# Reshaping an antibody interface against ribosomal protein uS8

The starting design is an antibody Fv modelled against uS8, a protein of the bacterial small ribosomal subunit. Every structure and binding outcome here comes from computation rather than experiment.

Target sequence: MPMTDPIADLLVRIQSGSHRGFEKIDVPASRMKVGLVRILKAEGFIANYKVMEDARKHPSIRIYLKYAGVRQEVIQGVRRISKPGLRIYRPYGAFSKRGDAGAVTIVSTPKGLLTDRQAFQAKVGGELLCQVW

Starting design: VH: EVQLQESGPSLVKPSQTLSLTCSVTGDSFEYYDWSWIRKFPGNKLEYMGYIDVEGDTYYHPSLKSRISITRDTSKNQYYLQLNSVTTEDTATYYCARQQLQYWGQGTSVTVSS VL: DIVLTQSPATLSVTPGDSVSLSCRASQSVKDDLHWYQQKSHESPRLLIKYTDERLSGIPSRFSGSGSGTDFTLSINSVETEDFGMYFCQQDRSEPPTFGGGTKLEIK

The predicted pose of the binder on its target:
């Protein structure tokens, strides 16, 4: 995972923590990361998140991971779509009303970060950041 | 360094709307959730709700029908409105930044005829 | 709602005594239990977050322990500035809730 891709880094940390069965993980905060985890909570992929100060008084996100049962990960996979050297854009018509079964694509739009379903309903296109299932 | 200060009326009549302002210095609405908490006579604390970085809100279920939390990022302020107050809303009202680490000094509000 | 029951309601102690304040949750909050001090005419002050993480500037005589449903705030050698109200709070489940408080008083 490239050091210059904080979205990819976040996704890897969440997936790794889920695979290891951690209750929670802490990551440095950024506006983009807070927006992403907010969507992940709303879509049911994580249990919760809190933004707090770390020991050096820098903003940090505590992410509470979600499991379907004993050691059963809720997040099955993650994929980075756009990357710094190759941005992927789609108009709203490329999304479906229903979305993909079990998968959520997160789109950066003029109206903020939205899921593919939300982007379709709001009739906005944008940059495809990642997909989570 | 982060400072919060509540302001608003100290006396409100029943059935009116309580409106309070929290002025924030030393931080912005970029990362944290920003809360309202109240303390009733008898030292009982109640978490009322918060506003997040996108401006979305969470409200305590018992208050959901009459509470509103809003913000003005240009003034670095956020607000509490509580509609249709009764004497049971008499309390000291605090604003606080999430994890409830930074609190305002509190403002005493009495609901009385 | 998760109910937090604090006991005792009042503790009367002499400076120098060591005390333990109890907070019991109606269901597991894992380690999402926080402790506050509030003196007369002051705002609450966060002492301990996540069961045992003491905030910067809080004297080392304060410590927290417990897990799940059963939590303790310990004050080793109480000083005169420690008298006041102590509240526990959980934010594991919405709504966040506070305990009823323990009053720590002199004598």
């Amino acid at each position: 995972m490239p050091m210059t891709d904080p979205i990819a880094d976040l996704l890897v940390r969440i997936q790794s923590g889920s695979h290891r069965g951690f209750e929670k993980i802490d990551v440095p905060a950024s506006r983009m990361k807070v927006g992403l985890v907010r969507i992940l909570k709303a879509e049911g992929f994580i249990a919760n998140y809190k933004v707090m100060e770390d020991a050096r008084k820098h903003p940090s996100i505590r992410i509470y991971l979600k499991y379907a049962g004993v050691r059963q990960e809720v997040i099955q996979g993650v994929r980075r779509i756009s990357k710094p050297g190759l941005r992927i854009y789609r108009p709203y018509g490329a999304f479906s009303k229903r979305g993909d079964a079990g998968a959520v694509t997160i789109v950066s739009t003029p109206k903020g970060l939205l899921t593919d379903r939300q982007a379709f309903q709001a009739k906005v296109g944008g940059e495809l950041l990642c997909q989570v299932w | 360094e982060v400072q919060l200060q509540e302001s608003g009326p100290s006396l409100v009549k029943p059935s009116q709307t309580l409106s309070l302002t929290c002025s924030v210095t030393g931080d912005s609405f970029e990362y944290y959730d920003w809360s309202w908490i109240r303390k009733f006579p008898g030292n009982k604390l109640e978490y009322m709700g918060y506003i997040d970085v996108e401006g979305d809100t969470y409200y305590h279920p018992s208050l959901k029908s009459r509470i509103s939390i809003t913000r003005d990022t240009s003034k670095n302020q956020y607000y509490l409105q509580l509609n249709s107050v009764t004497t049971e809303d008499t309390a000291t009202y605090y604003c606080a930044r999430q994890q409830l680490q930074y609190w305002g000094q509190g403002t005493s509000v009495t609901v009385s005829s | 709602d998760i109910v937090l029951t604090q006991s005792p309601a009042t503790l009367s102690v002499t400076p120098g005594d060591s005390v333990s304040l109890s907070c019991r949750a109606s269901q597991s909050v894992k380690d999402d239990l926080h402790w506050y001090q509030q003196k007369s005419h002051e705002s609450p002050r966060l002492l301990i977050k996540y069961t045992d993480e003491r905030l910067s500037g809080i004297p080392s005589r304060f410590s927290g322990s417990g897990s799940g449903t059963d939590f303790t705030l310990s004050i080793n050698s109480v000083e005169t500035e420690d008298f006041g109200m102590y509240f526990c709070q959980q934010d594991r489940s919405e709504p966040p809730t506070f305990g009823g408080g323990t009053k720590l008083e002199i004598k």

Binder residues are marked HC (heavy chain) or LC (light chain), and unmarked residues belong to the target. Numbering runs sequentially along each chain, without an antibody numbering scheme.

The Fv spans a helix and a set of strands. At the helix, HC Asp52 and HC Asp56 form salt bridges with Arg38. On the strands, HC Tyr32 lies against Val51, Met52 and Pro59, while HC Arg97, HC Gln101 and HC Tyr102 of CDR-H3 converge on Glu53. The light chain reaches Glu23, Lys24, Arg62 and Tyr64.

## Step 1

HC Glu30, which grazes Arg31, changes to Asp, and HC Tyr102, which rests against Glu53 and hydrogen-bonds to it, changes to Glu. Predicted target engagement falls sharply relative to the running best, which remains the starting design.

The variant cannot be placed reliably on the target. A carboxylate facing Glu53 would plausibly repel it, although the changes are not tested separately.

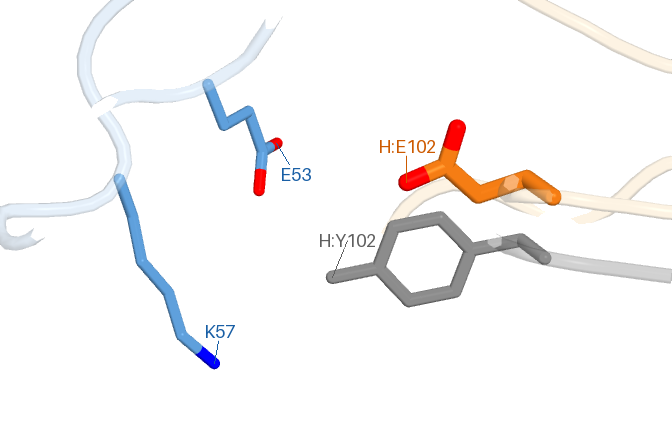
HC Tyr102 to Glu beside Glu53 and Lys57, with the old side chain gray, the new one orange and target residues blue. Throughout, dashed lines are the polar contacts of just the one model drawn; a bond that most other predictions lack is treated as absent in the text.

## Step 2

HC Tyr32 changes to Phe and HC Gln98 to Lys. The tyrosine covers Val51, Met52 and Pro59, while the glutamine touches Val51 and hydrogen-bonds to its backbone. The variant shows greatly reduced predicted binding and is set aside.

No dependable complex emerges, so contacts cannot tell us whether the missing hydroxyl, the new lysine or their combination is responsible.

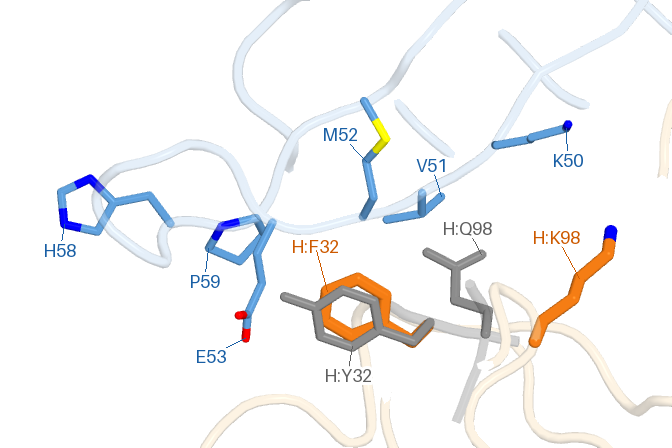
HC Tyr32 to Phe and HC Gln98 to Lys, with Lys50, Val51, Met52 and Pro59.

## Step 3

HC Tyr50, which has no lasting target contact, changes to Leu. LC Asp32, which leans on Tyr64 and hydrogen-bonds to it, changes to Ser. Benchmarked against the running best, the variant ranks about equally for predicted binding and is not kept.

HC Leu50 also stays clear of the target, and LC Ser32 only brushes Tyr64. That hydrogen bond appears dispensable here.

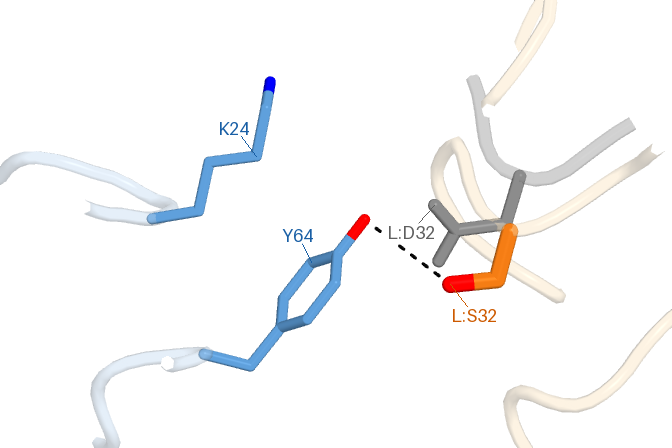
LC Asp32 to Ser, with Lys24 and Tyr64.

## Step 4

HC Asp52, paired with Arg38, changes to Ile, and LC Tyr50, lying against Met52 and Arg62, changes to Phe. The pair is predicted to leave binding essentially unchanged, so the running best stands.

HC Ile52 rests against Arg38, and LC Phe50 keeps the ring contacts while adding Lys50. HC Asp56 loses its bridge to Arg38 and HC Val53 leaves Val34, but new salt bridges join HC Glu54 to Arg38 and LC Asp32 to Lys50. Gains and losses may cancel.

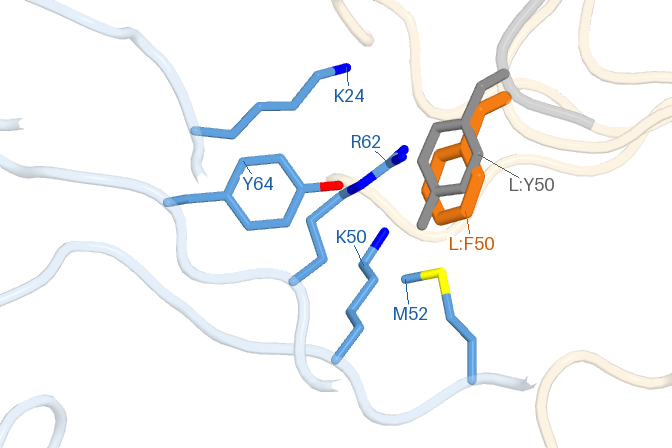
LC Tyr50 to Phe, with Lys50, Met52 and Arg62.

## Step 5

HC Arg97, the salt-bridge partner of Glu53, changes to Glu, while LC Tyr50, against Met52 and Arg62, changes to His. Modelled engagement is far weaker than for the running best, and both changes are dropped.

The binder finds no well-defined position. Reversing the charge beside Glu53 is the likeliest cause, though the histidine may contribute.

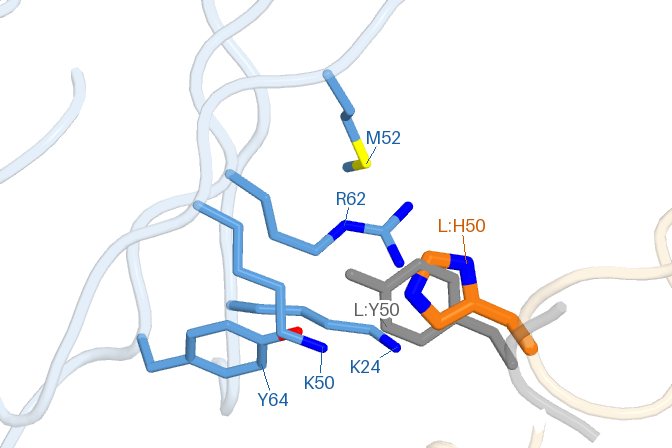
LC Tyr50 to His, with Lys50, Met52 and Arg62.

## Step 6

HC Tyr32, over Val51, Met52 and Pro59, changes to Phe, and the noncontacting HC Tyr50 changes to Val. This variant shows reduced predicted binding and is discarded.

HC Phe32 retains those neighbours and adds Glu53, while HC Val53 loses touch with Val34. The tyrosine hydroxyl may matter, or the smaller HC Val50 may support CDR-H2 less well. The contacts do not settle which.

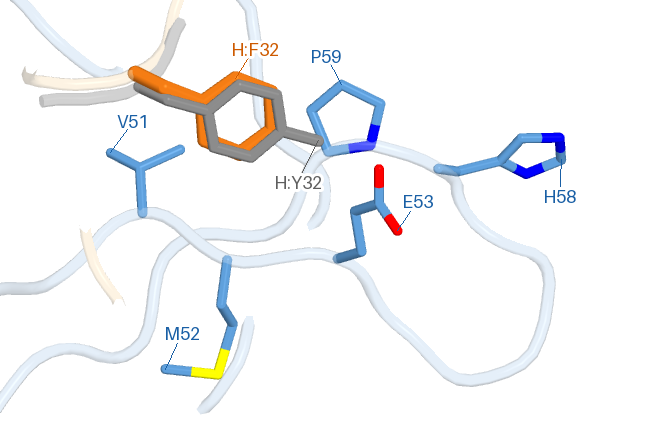
HC Tyr32 to Phe, with Val51, Met52, Glu53 and Pro59.

## Step 7

LC Arg92, which forms a salt bridge with Glu23, changes to Lys. Against the running best, the variant ranks about level for predicted binding, and the arginine stays.

LC Lys92 makes no persistent contact, and LC Asp32 loses its hydrogen bond to Tyr64. The Glu23 bridge seems to add little, as is common when charges can interact with water instead.

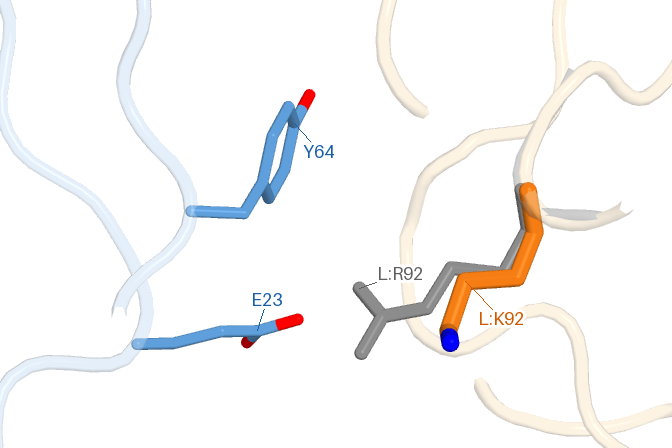
LC Arg92 to Lys, with Glu23 and Tyr64.

## Step 8

HC Tyr31, nestled against Ala29, Ser30 and Pro59, changes to Asp. LC Asp32, hydrogen-bonded to Tyr64, changes to Glu. Together they are predicted to weaken binding severely, and neither is retained.

The modelled placement is too uncertain to read. Putting a charge against nonpolar Pro59 could be costly, but the longer light-chain acid cannot be excluded.

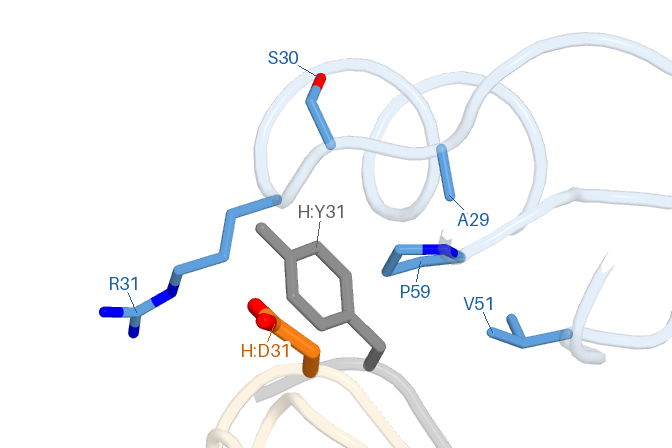
HC Tyr31 to Asp, with Ala29, Ser30 and Pro59.

## Step 9

LC Tyr50, whose ring meets Met52 and Arg62, changes to Ser. Predicted engagement improves, and this variant becomes the running best.

LC Ser50 hydrogen-bonds to Arg62. Nearby, Lys50 gains contact with HC Gln99 and a salt bridge with LC Asp32. A small polar side chain probably suits Arg62 while letting neighbouring loops settle around Lys50. The same bridge appears in step 4 without a net gain, so it may be only part of the explanation.

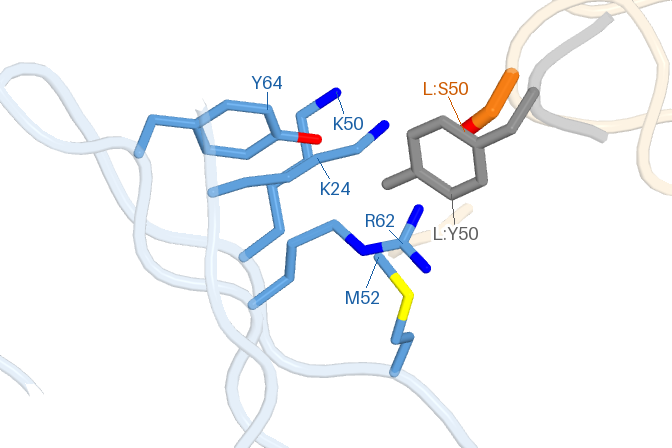
LC Tyr50 to Ser, with Lys50, Met52 and Arg62.

## Step 10

HC Asp56, salt-bridged to Arg38, changes to Asn. The variant shows weaker computed binding, so the aspartate is retained.

HC Asn56 scarcely reaches Arg38, and the bridge from HC Asp52 disappears too. Because asparagine preserves the size but removes the charge, the result suggests that negative charge helps hold Arg38 against this loop.

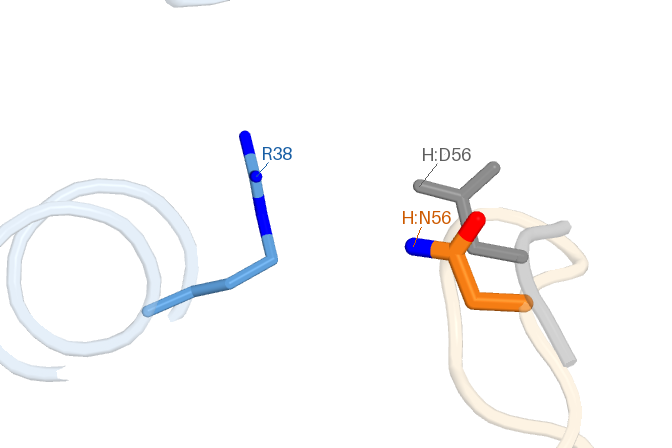
HC Asp56 to Asn, with Arg38.

## Step 11

HC Asp52, also bridged to Arg38, changes to Trp. Compared with the running best, the variant ranks lower for predicted binding and is not kept.

The indole lies along Val34, Gly35 and Arg38. Salt bridges form from HC Asp33 to Arg38 and from LC Glu94 to Lys41, while HC Glu54 stops resting against Arg38. Since isoleucine is tolerated here in step 4, alongside another change, bulk may matter more than the lost charge.

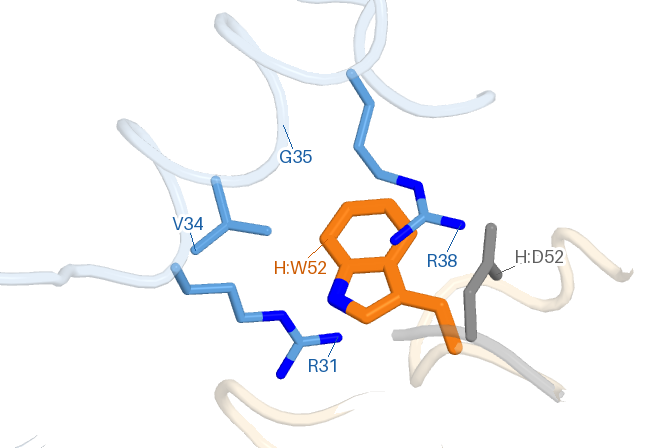
HC Asp52 to Trp, with Val34, Gly35 and Arg38.

## Step 12

HC Val53, now only skimming Val34, changes to Asp, and LC Arg92, paired with Glu23, changes to Trp. The combination is predicted to strengthen binding, and both changes join LC Ser50 in the running best.

HC Asp53 forms salt bridges with Arg31 and Arg38. HC Glu54 also bridges to Arg38, while HC Asp52 and HC Asp56 cease to, and HC Gln99 leaves Lys50. LC Trp92 lies against Asn48 and Tyr64, with a backbone hydrogen bond to Asn48, and LC Asp31 gains a hydrogen bond to Tyr64. Either the acid at the basic helix or the broad ring on the strands could explain the gain.

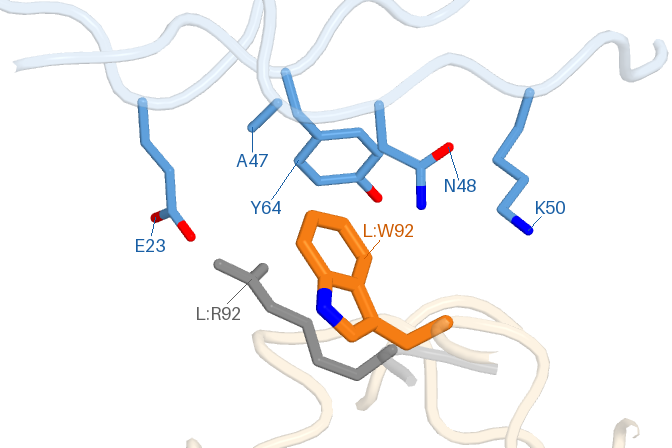
LC Arg92 to Trp, with Glu23, Asn48 and Tyr64.

## Step 13

HC Asp53, bridged to Arg31 and Arg38, changes to Trp, and LC Lys30, in marginal contact with Glu23, changes to Asn. Predicted engagement is comparable to that of the running best, which stays in place.

HC Trp53 lies against Arg31 and Val34, LC Asn30 meets Tyr64, and LC Asp32 presses against Lys50. HC Glu30 and HC Tyr31 lose contact with Arg31. New packing may compensate for the missing salt bridges.

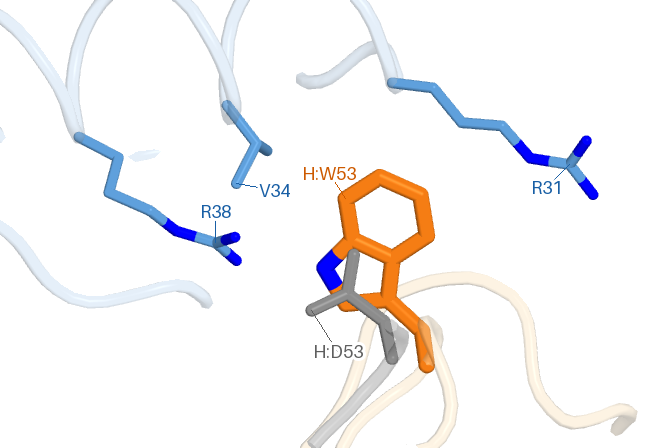
HC Asp53 to Trp, with Arg31, Val34 and Arg38.

## Step 14

LC Asp91 changes to Ser and LC Trp92 to Lys. The aspartate holds Lys50 through a salt bridge and a backbone hydrogen bond, while the tryptophan covers Asn48 and Tyr64. The variant shows far weaker predicted binding and is dropped.

No trustworthy arrangement is found. Removing an acid and adding a positive charge near Lys50, while also losing the ring, plausibly undoes the hold of CDR-L3.

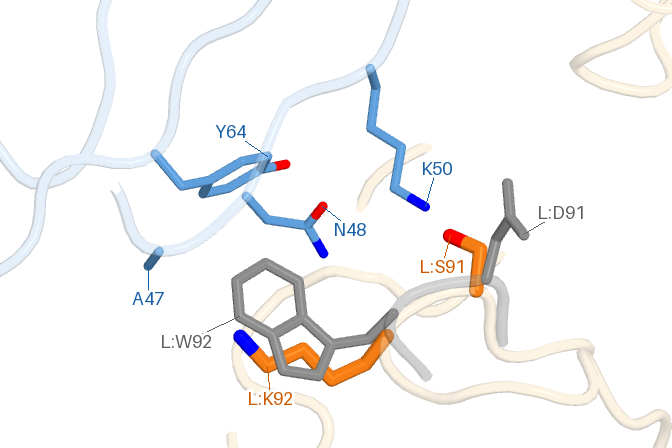
LC Trp92 to Lys and LC Asp91 to Ser, overlaid on the earlier design's pose, with Asn48, Lys50 and Tyr64.

## Step 15

HC Tyr31, against Ala29, Ser30, Arg31 and Pro59, changes to Val. HC Gln98, now only brushing Lys50 and Val51, changes to Arg. Benchmarked against the running best, the variant ranks higher for predicted binding and replaces it.

HC Val31 fits among Ser30, Val34, Val51 and Pro59, and LC Asp32 gains packing against Lys50. HC Glu30 loses contact with Arg31, and LC Glu53 loses a bridge to Lys24. Valine may suit this largely nonpolar patch, but neither change is isolated. HC Arg98 sits near the like-charged Lys50, so its contacts explain no benefit.

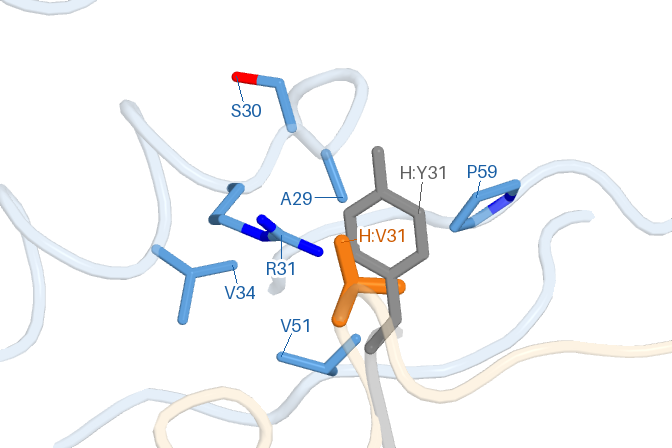
HC Tyr31 to Val, with Ser30, Val34, Val51 and Pro59.

## The resulting design

The step 15 design is the best overall and is predicted to bind far better than the start. It carries HC Tyr31 to Val, HC Val53 to Asp, HC Gln98 to Arg, LC Tyr50 to Ser and LC Arg92 to Trp.

Final design: VH: EVQLQESGPSLVKPSQTLSLTCSVTGDSFEVYDWSWIRKFPGNKLEYMGYIDDEGDTYYHPSLKSRISITRDTSKNQYYLQLNSVTTEDTATYYCARRQLQYWGQGTSVTVSS VL: DIVLTQSPATLSVTPGDSVSLSCRASQSVKDDLHWYQQKSHESPRLLIKSTDERLSGIPSRFSGSGSGTDFTLSINSVETEDFGMYFCQQDWSEPPTFGGGTKLEIK

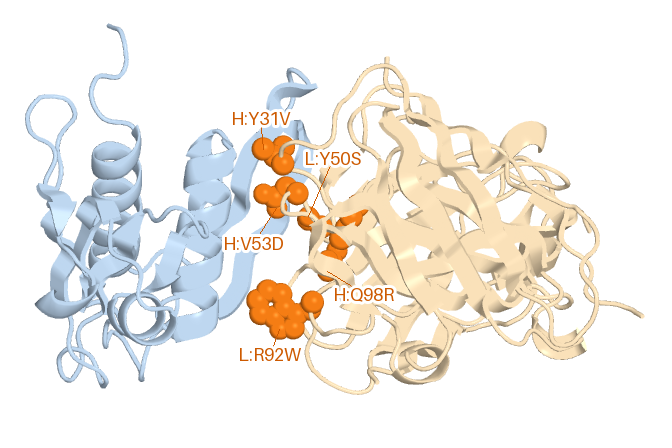
The final complex, with the target pale blue, the binder pale orange and side chains that differ from the start as orange spheres.

## What uS8 wants from a binder

At the helix, the predictions favor an acidic CDR-H2. HC Asp52, HC Asp53 and HC Glu54 all pair with Arg38 in the final design, although its partners shift between variants. Around Val51 and Pro59, they favor uncharged packing residues, here HC Val31 and HC Tyr32. Glu53 is met by positive charge and hydrogen-bond donors from HC Arg97, HC Gln101 and HC Tyr102.

On the light chain, the favored arrangement has small, polar LC Ser50 at Arg62, aromatic LC Trp92 over Asn48 and Tyr64, and acids facing the lysines: LC Asp31 at Lys24, and LC Asp32 and LC Asp91 at Lys50.

Single changes argue against neutralizing HC Asp56 or replacing HC Asp52 with a bulky ring. Paired changes, less conclusively, argue against acids facing Glu53 or Pro59, against Phe in place of HC Tyr32, and against stripping CDR-L3 of its acid and ring together. Additional contacts alone do not guarantee stronger predicted binding.